Scientist: The target is an HrcA family transcriptional regulator from the Patescibacteria group.

Target sequence: MGIDPKLLALLDVVIDNYICKGEPVGSKFLHSLEDIEYAPSTLRKYLNVLEKSGMVYQPYNSSGRIPTVQ

Starting binder: DENKELIIKLIIRLIEKIYKLAKLLEKEEDKKEKKKLIKMISKAFDIAMNAVENAGDYSEEFKRILASLAAKVIAYAKSQ

Here is the predicted structure of the unmutated complex.
Amino acid sequence: MGIDPKLLALLDVVIDNYICKGEPVGSKFLHSLEDIEYAPSTLRKYLNVLEKSGMVYQPYNSSGRIPTVQ
Amino acid sequence: DENKELIIKLIIRLIEKIYKLAKLLEKEEDKKEKKKLIKMISKAFDIAMNAVENAGDYSEEFKRILASLAAKVIAYAKSQ
Repeated sequence: MGIDPKLLALLDVVIDNYICKGEPVGSKFLHSLEDIEYAPSTLRKYLNVLEKSGMVYQPYNSSGRIPTVQ
Repeated sequence: DENKELIIKLIIRLIEKIYKLAKLLEKEEDKKEKKKLIKMISKAFDIAMNAVENAGDYSEEFKRILASLAAKVIAYAKSQ
């Protein structure tokens, strides 16, 4: 099963913003970015997939995501 | 492993990001902006070093690359 380019692209955006701001990156914040075409619900789905693959984690309930590898 | 392929691509992207930030750091003359760049580079290294522990056979090669980058960043941070 190949890697979905949309997931890698989203992970890259999450990483760039986390490196710059140092804060968890949420779906509403991502939706506010000019280059992001996805609705917040779609972004949440992609973030959940990234979390299940061990690439991001949620530090507390209702927070955004932080890049990591389990 | 599908997960390992993603991890390797992530590390390569992080190496690219660190390299670009290091080049900005090398050219930056403003003390506040240098501190900001160093902080960003440090966060990128933290992610990369964590990811490298999950890179399997490639882990040692990536560690050597990251060590080389770290030496350059330290030198650039101490310049001027």

All structures and binding outcomes here are computed, not measured. What does E2H/E5V do in the binder's first helix?

Colleague: Computed binding stays about level. H2 settles against target M1, which E2 only grazed, and V5 rests on target I3 as E5 did. We keep the starting design.

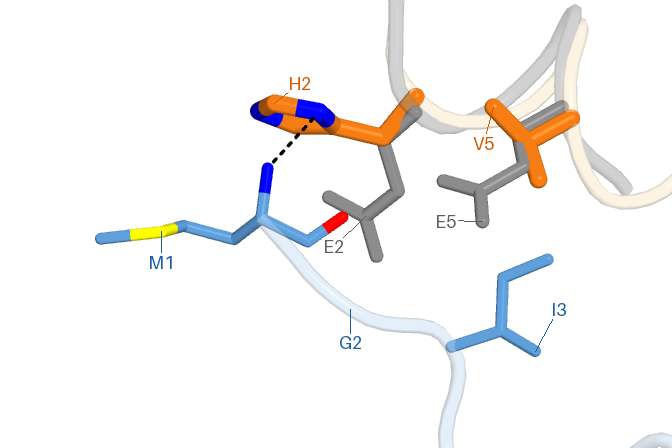
E2H/E5V beside target M1, G2 and I3, with old side chains gray, new ones orange and target residues blue. Throughout, dashed lines are the polar contacts of just the one model drawn; only those that persist from model to model count as bonds in the text.

Scientist: What about E2R/M40Y?

Colleague: It underperforms in silico. R2 finds no stable partner, while Y40, in the second helix, covers target I19 and C20 just as methionine did. The contacts leave the decline unexplained.

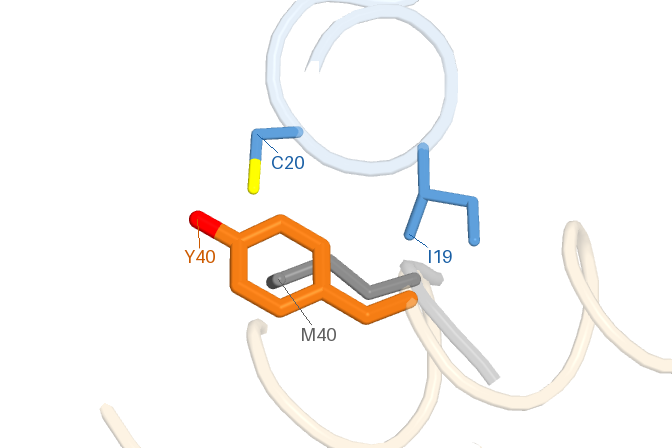
M40Y with target I19 and C20.

Scientist: And I47L/N54G, both in the second helix?

Colleague: That is predicted to impair binding. I47 lay against target P67 and N54 against target V69, but the variant cannot be placed reliably. Leucine branches differently and glycine tends to loosen helices, so either could contribute.

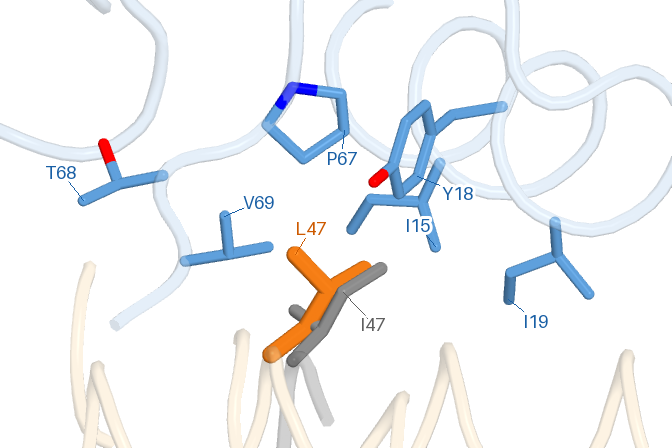
I47L among target I15, Y18, I19, P67, T68 and V69.

Scientist: How does D1N/N3R fare, at the binder's amino terminus?

Colleague: Computed binding goes up, making this the running best. Position 1 has no lasting contact either way. R3 keeps asparagine's hydrogen bond to the backbone of target S53 and adds one to that of Q70. Arginine's reach may help, though the mutations aren't tested separately.

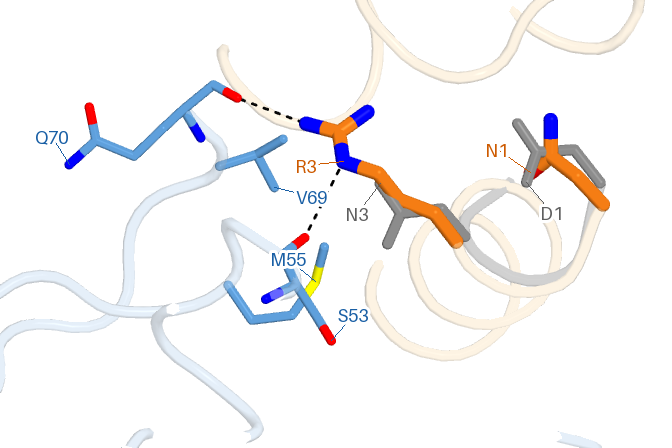
D1N/N3R with target S53, M55, V69 and Q70.

Scientist: Building on that, what does E2Y/I7E do?

Colleague: It is computed to be unfavorable. Y2 leans on target I3, which E2 only brushed. E7 still meets target M55 and V69, but putting a charge where isoleucine matched those nonpolar residues is probably costly. Binder R3 also loses its bond to target S53.

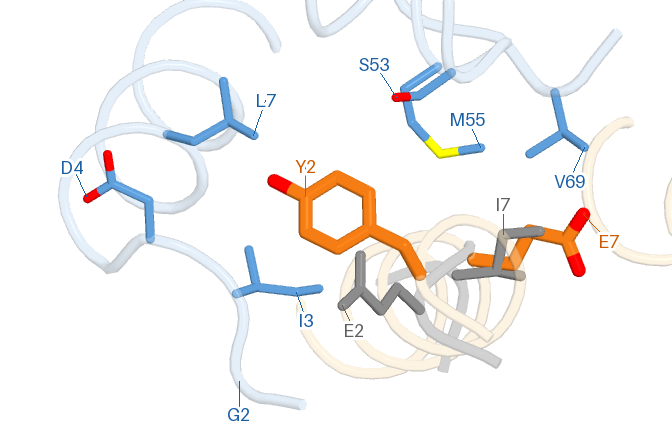
E2Y/I7E near target I3, S53, M55 and V69.

Scientist: Suppose the step is R13Y/M40Y, with one mutation in each of the first two helices.

Colleague: Computed binding goes down sharply. R13's salt bridge to target D12 gives way to a hydrogen bond, with the ring against D12 and I15. Y40 again retains methionine's partners. The earlier M40Y variant suffered less, which casts suspicion on Y13, although the backgrounds differ.

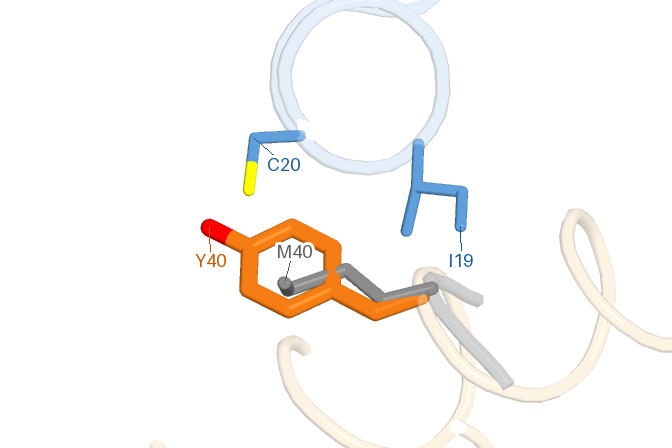
M40Y beside target I19 and C20.

Scientist: What happens with L6N/K43T?

Colleague: It outperforms in silico and becomes the running best. In the first helix, L6 touched target I3, L8 and M55; N6 keeps M55 and hydrogen-bonds to the S53 backbone. In the second, T43 sits on target Y18 and I19, where lysine met I19 and G22. Binder L10 also gains target M55 and T68, and binder R3 trades its backbone bonds for one to target K52. Together, the mutations may let the helices seat better.

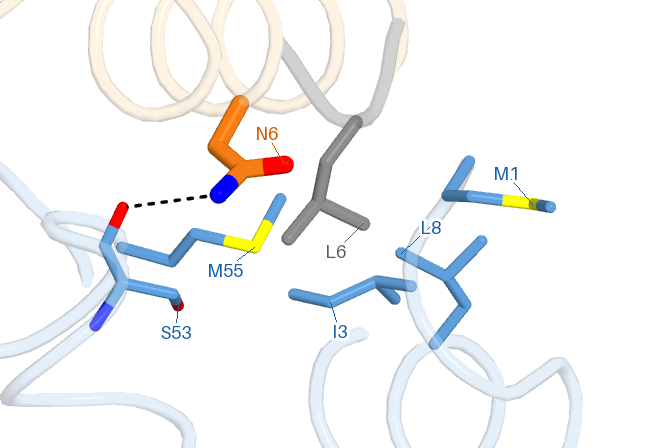
L6N with target M1, I3, L8, S53 and M55.

Scientist: From there, what about L14V/K17T, further along the first helix?

Colleague: The pair is predicted to impair binding. V14 preserves leucine's contact with target I15. K17, however, formed salt bridges with target D12 and D16 while lying across I15, and T17 only touches I19. Losing the positive charge beside two aspartates is a likely cost.

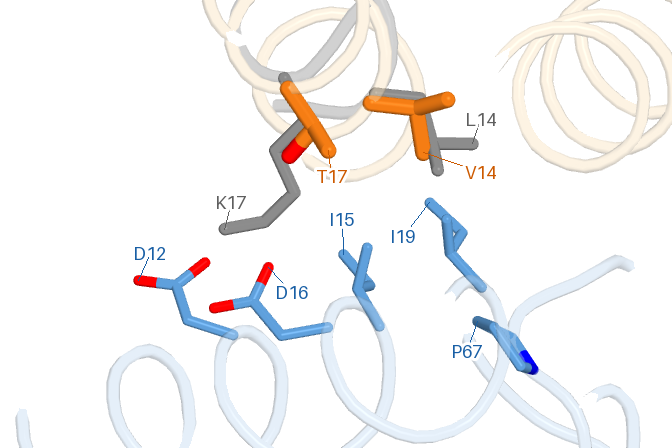
L14V/K17T with target D12, I15, D16, I19 and P67.

Scientist: And R3Q/N54W?

Colleague: Computed binding goes down. Q3 merely skims target K52, S53 and G54, giving up arginine's bond to the K52 backbone. W54 stays on target V69 with no new partner for its bulk, and binder A51 loses its backbone bond to target T68. Either lost bond could matter.

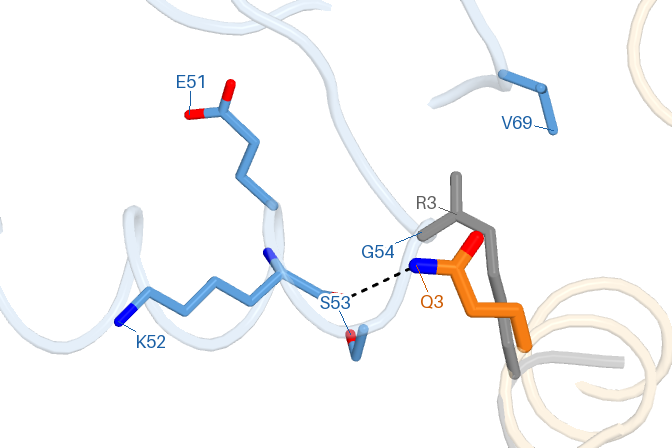
R3Q near target E51, K52, S53, G54 and V69.

Scientist: How does R13Y/K17R compare?

Colleague: It underperforms badly in silico. Y13 lies on target D12 and I15 and hydrogen-bonds to D16, while R17 bridges only to D16. Target D12 thus loses its salt bridges from both positions, and binder N6 lets go of target S53. Keeping a positive charge at 17 apparently isn't enough.

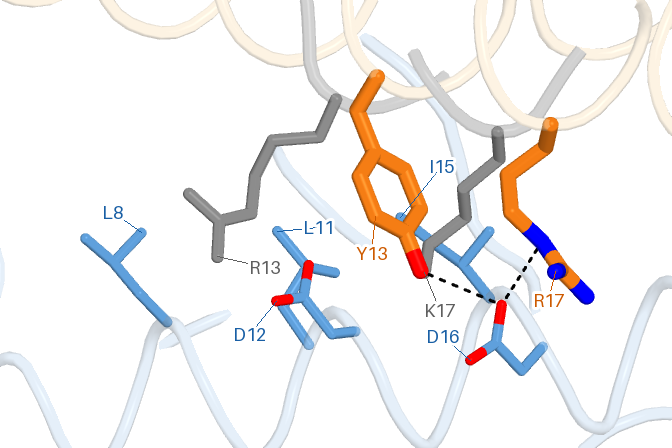
R13Y/K17R with target L8, L11, D12, I15 and D16.

Scientist: What does K9F/I47V give?

Colleague: Computed binding is essentially unchanged, so neither mutation is kept. In the first helix, F9 reaches target L8 and L11, whereas lysine made only glancing contacts. V47 preserves isoleucine's contacts with target Y18 and T68, including the bond from its own backbone. Extra nonpolar contact doesn't guarantee a predicted gain.

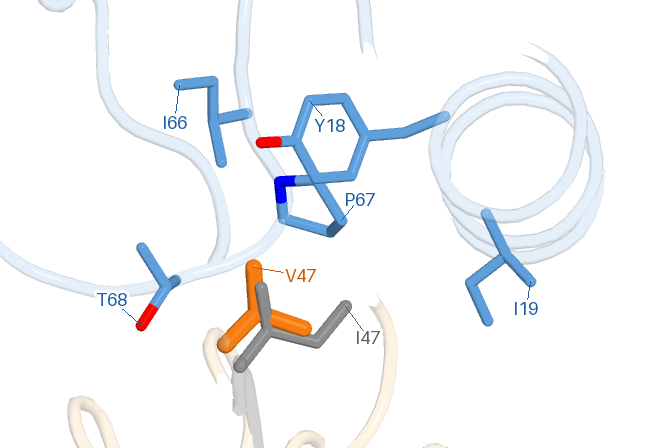
I47V among target Y18, I19, I66, P67 and T68.

Scientist: And R13M/Y58K?

Colleague: This step is predicted to improve binding, and both mutations join the running best. M13 exchanges the salt bridge for packing against target L11, D12 and I15, while binder K17 still pairs with both aspartates. A flexible nonpolar chain plausibly suits that partly greasy patch. Position 58, in the third helix, has no persistent target contact before or after, but an indirect contribution remains possible.

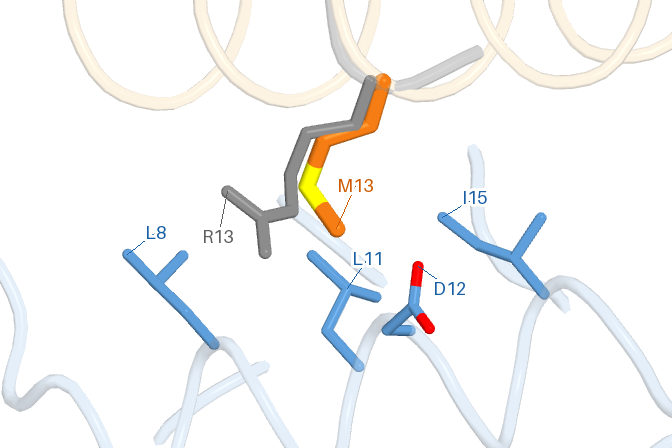
R13M with target L8, L11, D12 and I15.

Scientist: On that background, what about K17I/A51D?

Colleague: It is computed to be strongly unfavorable, and no dependable pose emerges. Isoleucine cannot replace K17's salt bridges to target D12 and D16. A51, in the second helix, bonded through its backbone to target T68, and aspartate may be too large or too charged for such close quarters.

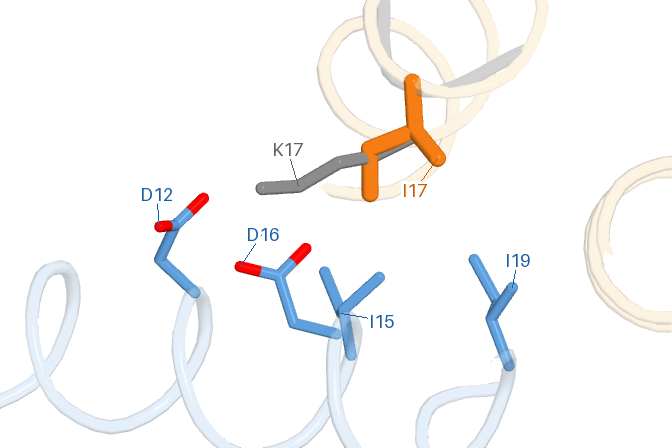
K17I laid onto the earlier design's pose, with target D12, I15, D16 and I19.

Scientist: What comes of L14Y/I47V?

Colleague: Computed binding goes down. Y14 keeps target I15 and adds I19 and a hydrogen bond to the P67 backbone. But binder L10 loses target L11 and P67, and V47 lacks the backbone bond to target T68. Since valine was tolerated alongside K9F, I suspect the tyrosine displaces its neighbors.

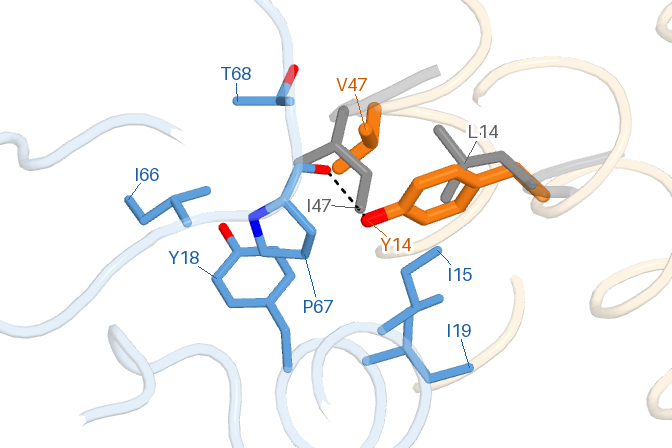
L14Y/I47V with target I15, Y18, I19, P67 and T68.

Scientist: How about M13W/N54K?

Colleague: That is predicted to impair binding greatly. W13 touches target L8 and D12, abandoning methionine's hold on L11 and I15. K54 stays on target V69 and adds a bond to its backbone, yet binder N6 loses target S53. Every variant with an aromatic at 13 has fared poorly, suggesting a shape mismatch, though each carries another mutation.

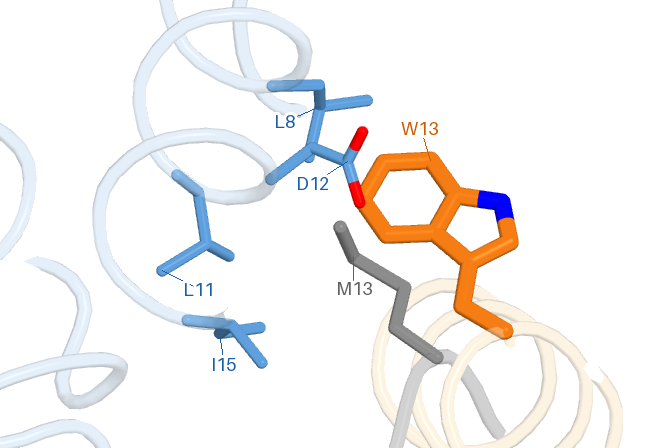
M13W beside target L8, L11, D12 and I15.

Scientist: And L10I/I47N?

Colleague: It underperforms by a wide margin in silico, with no trustworthy placement. L10 nestled among target L11, M55, P67 and T68, and I47 lay on target Y18 and T68. Reshaping one and making the other polar probably disrupts this largely nonpolar center.

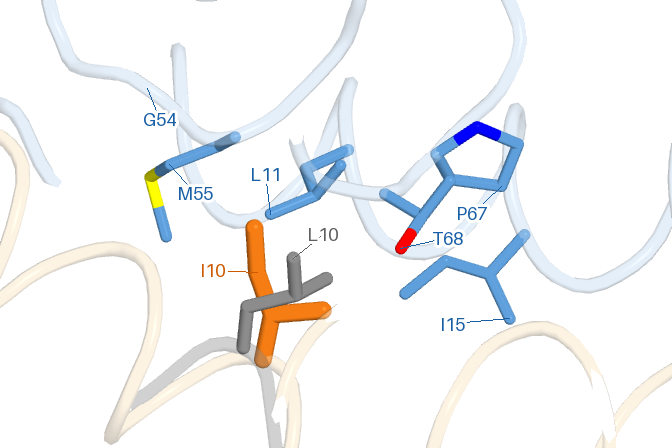
L10I laid onto the earlier design's pose, with target L11, I15, M55, P67 and T68.

Scientist: What is the result for K9Y/A44F?

Colleague: Computed binding goes down steeply, and the pose is again uncertain. In the running best, K9 lies along target L8 and M55, and A44, in the second helix, meets target I19. Phenylalanine may not fit where a methyl group did, but Y9 could also be responsible.

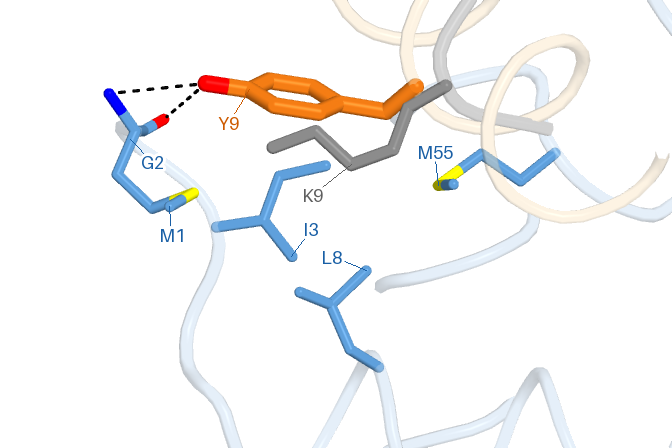
K9Y with target M1, G2, I3, L8 and M55.

Scientist: What about K9L/L10V?

Colleague: This pair is computed to be unfavorable. Of their target partners, both positions retain only M55, and binder I47 and N50 lose their hydrogen bonds to target T68. Valine may be too short to fill leucine's place.

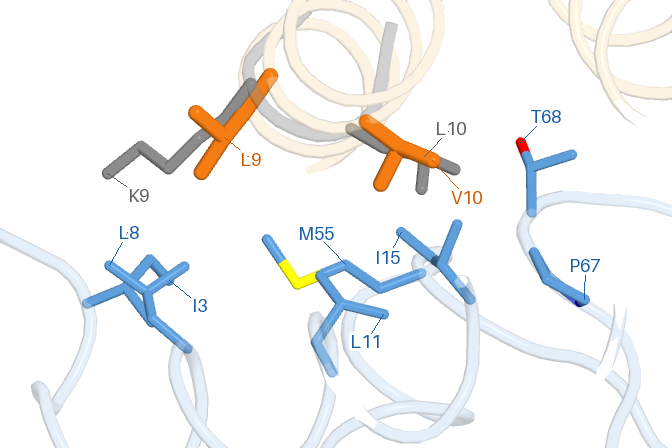
K9L/L10V among target L8, L11, M55, P67 and T68.

Scientist: And M40L/N54K?

Colleague: It underperforms markedly in silico. L40 keeps target I19 but loses C20, while K54 rests on target V69 as asparagine did. Binder L10 also loses target L11 and P67. Both N54K variants fall heavily, so lysine may be a liability, though neither isolates it.

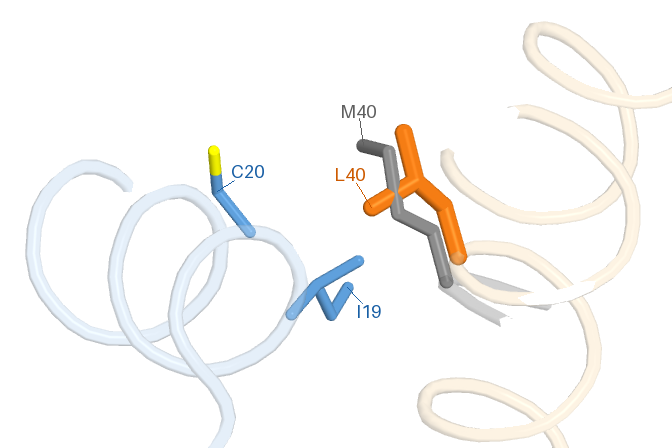
M40L with target I19 and C20.

Scientist: Which design is best overall?

Colleague: The one carrying D1N/N3R, L6N/K43T and R13M/Y58K. It far outperforms the start in silico, and its interface is predicted with confidence.

Final binder: NERKENIIKLIIMLIEKIYKLAKLLEKEEDKKEKKKLIKMISTAFDIAMNAVENAGDKSEEFKRILASLAAKVIAYAKSQ

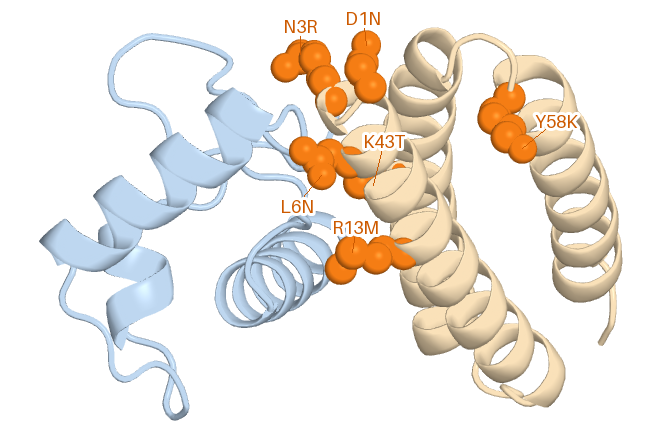
The final complex, with the target pale blue, the binder pale orange and side chains that differ from the start as orange spheres.

Scientist: So what does this target want from a binder?

Colleague: The predictions favor two helices presenting a closely fitted nonpolar center with polar anchors. On the first, that means leucine at 10 against target L11, M55, P67 and T68, flexible methionine at 13 and leucine at 14 on target I15, and lysine at 17 pairing with target D12 and D16. Hydrogen-bond donors at 3 and 6, arginine and asparagine, suit the target backbone around K52 and S53.

On the second, they favor methionine at 40 and small alanine at 44 over target I19, with threonine at 43 and a beta-branched nonpolar residue at 47 against target Y18. Binder N50 and the backbones of 47 and 51 hydrogen-bond to target T68, while binder I7 and N54 cover target V69.

They argue against aromatics at 13, 14 or 44, acids at 7 or 51, lysine at 54, and replacing binder L10, K17 or M40. Because the mutations come in pairs, each of these single-position preferences remains an inference.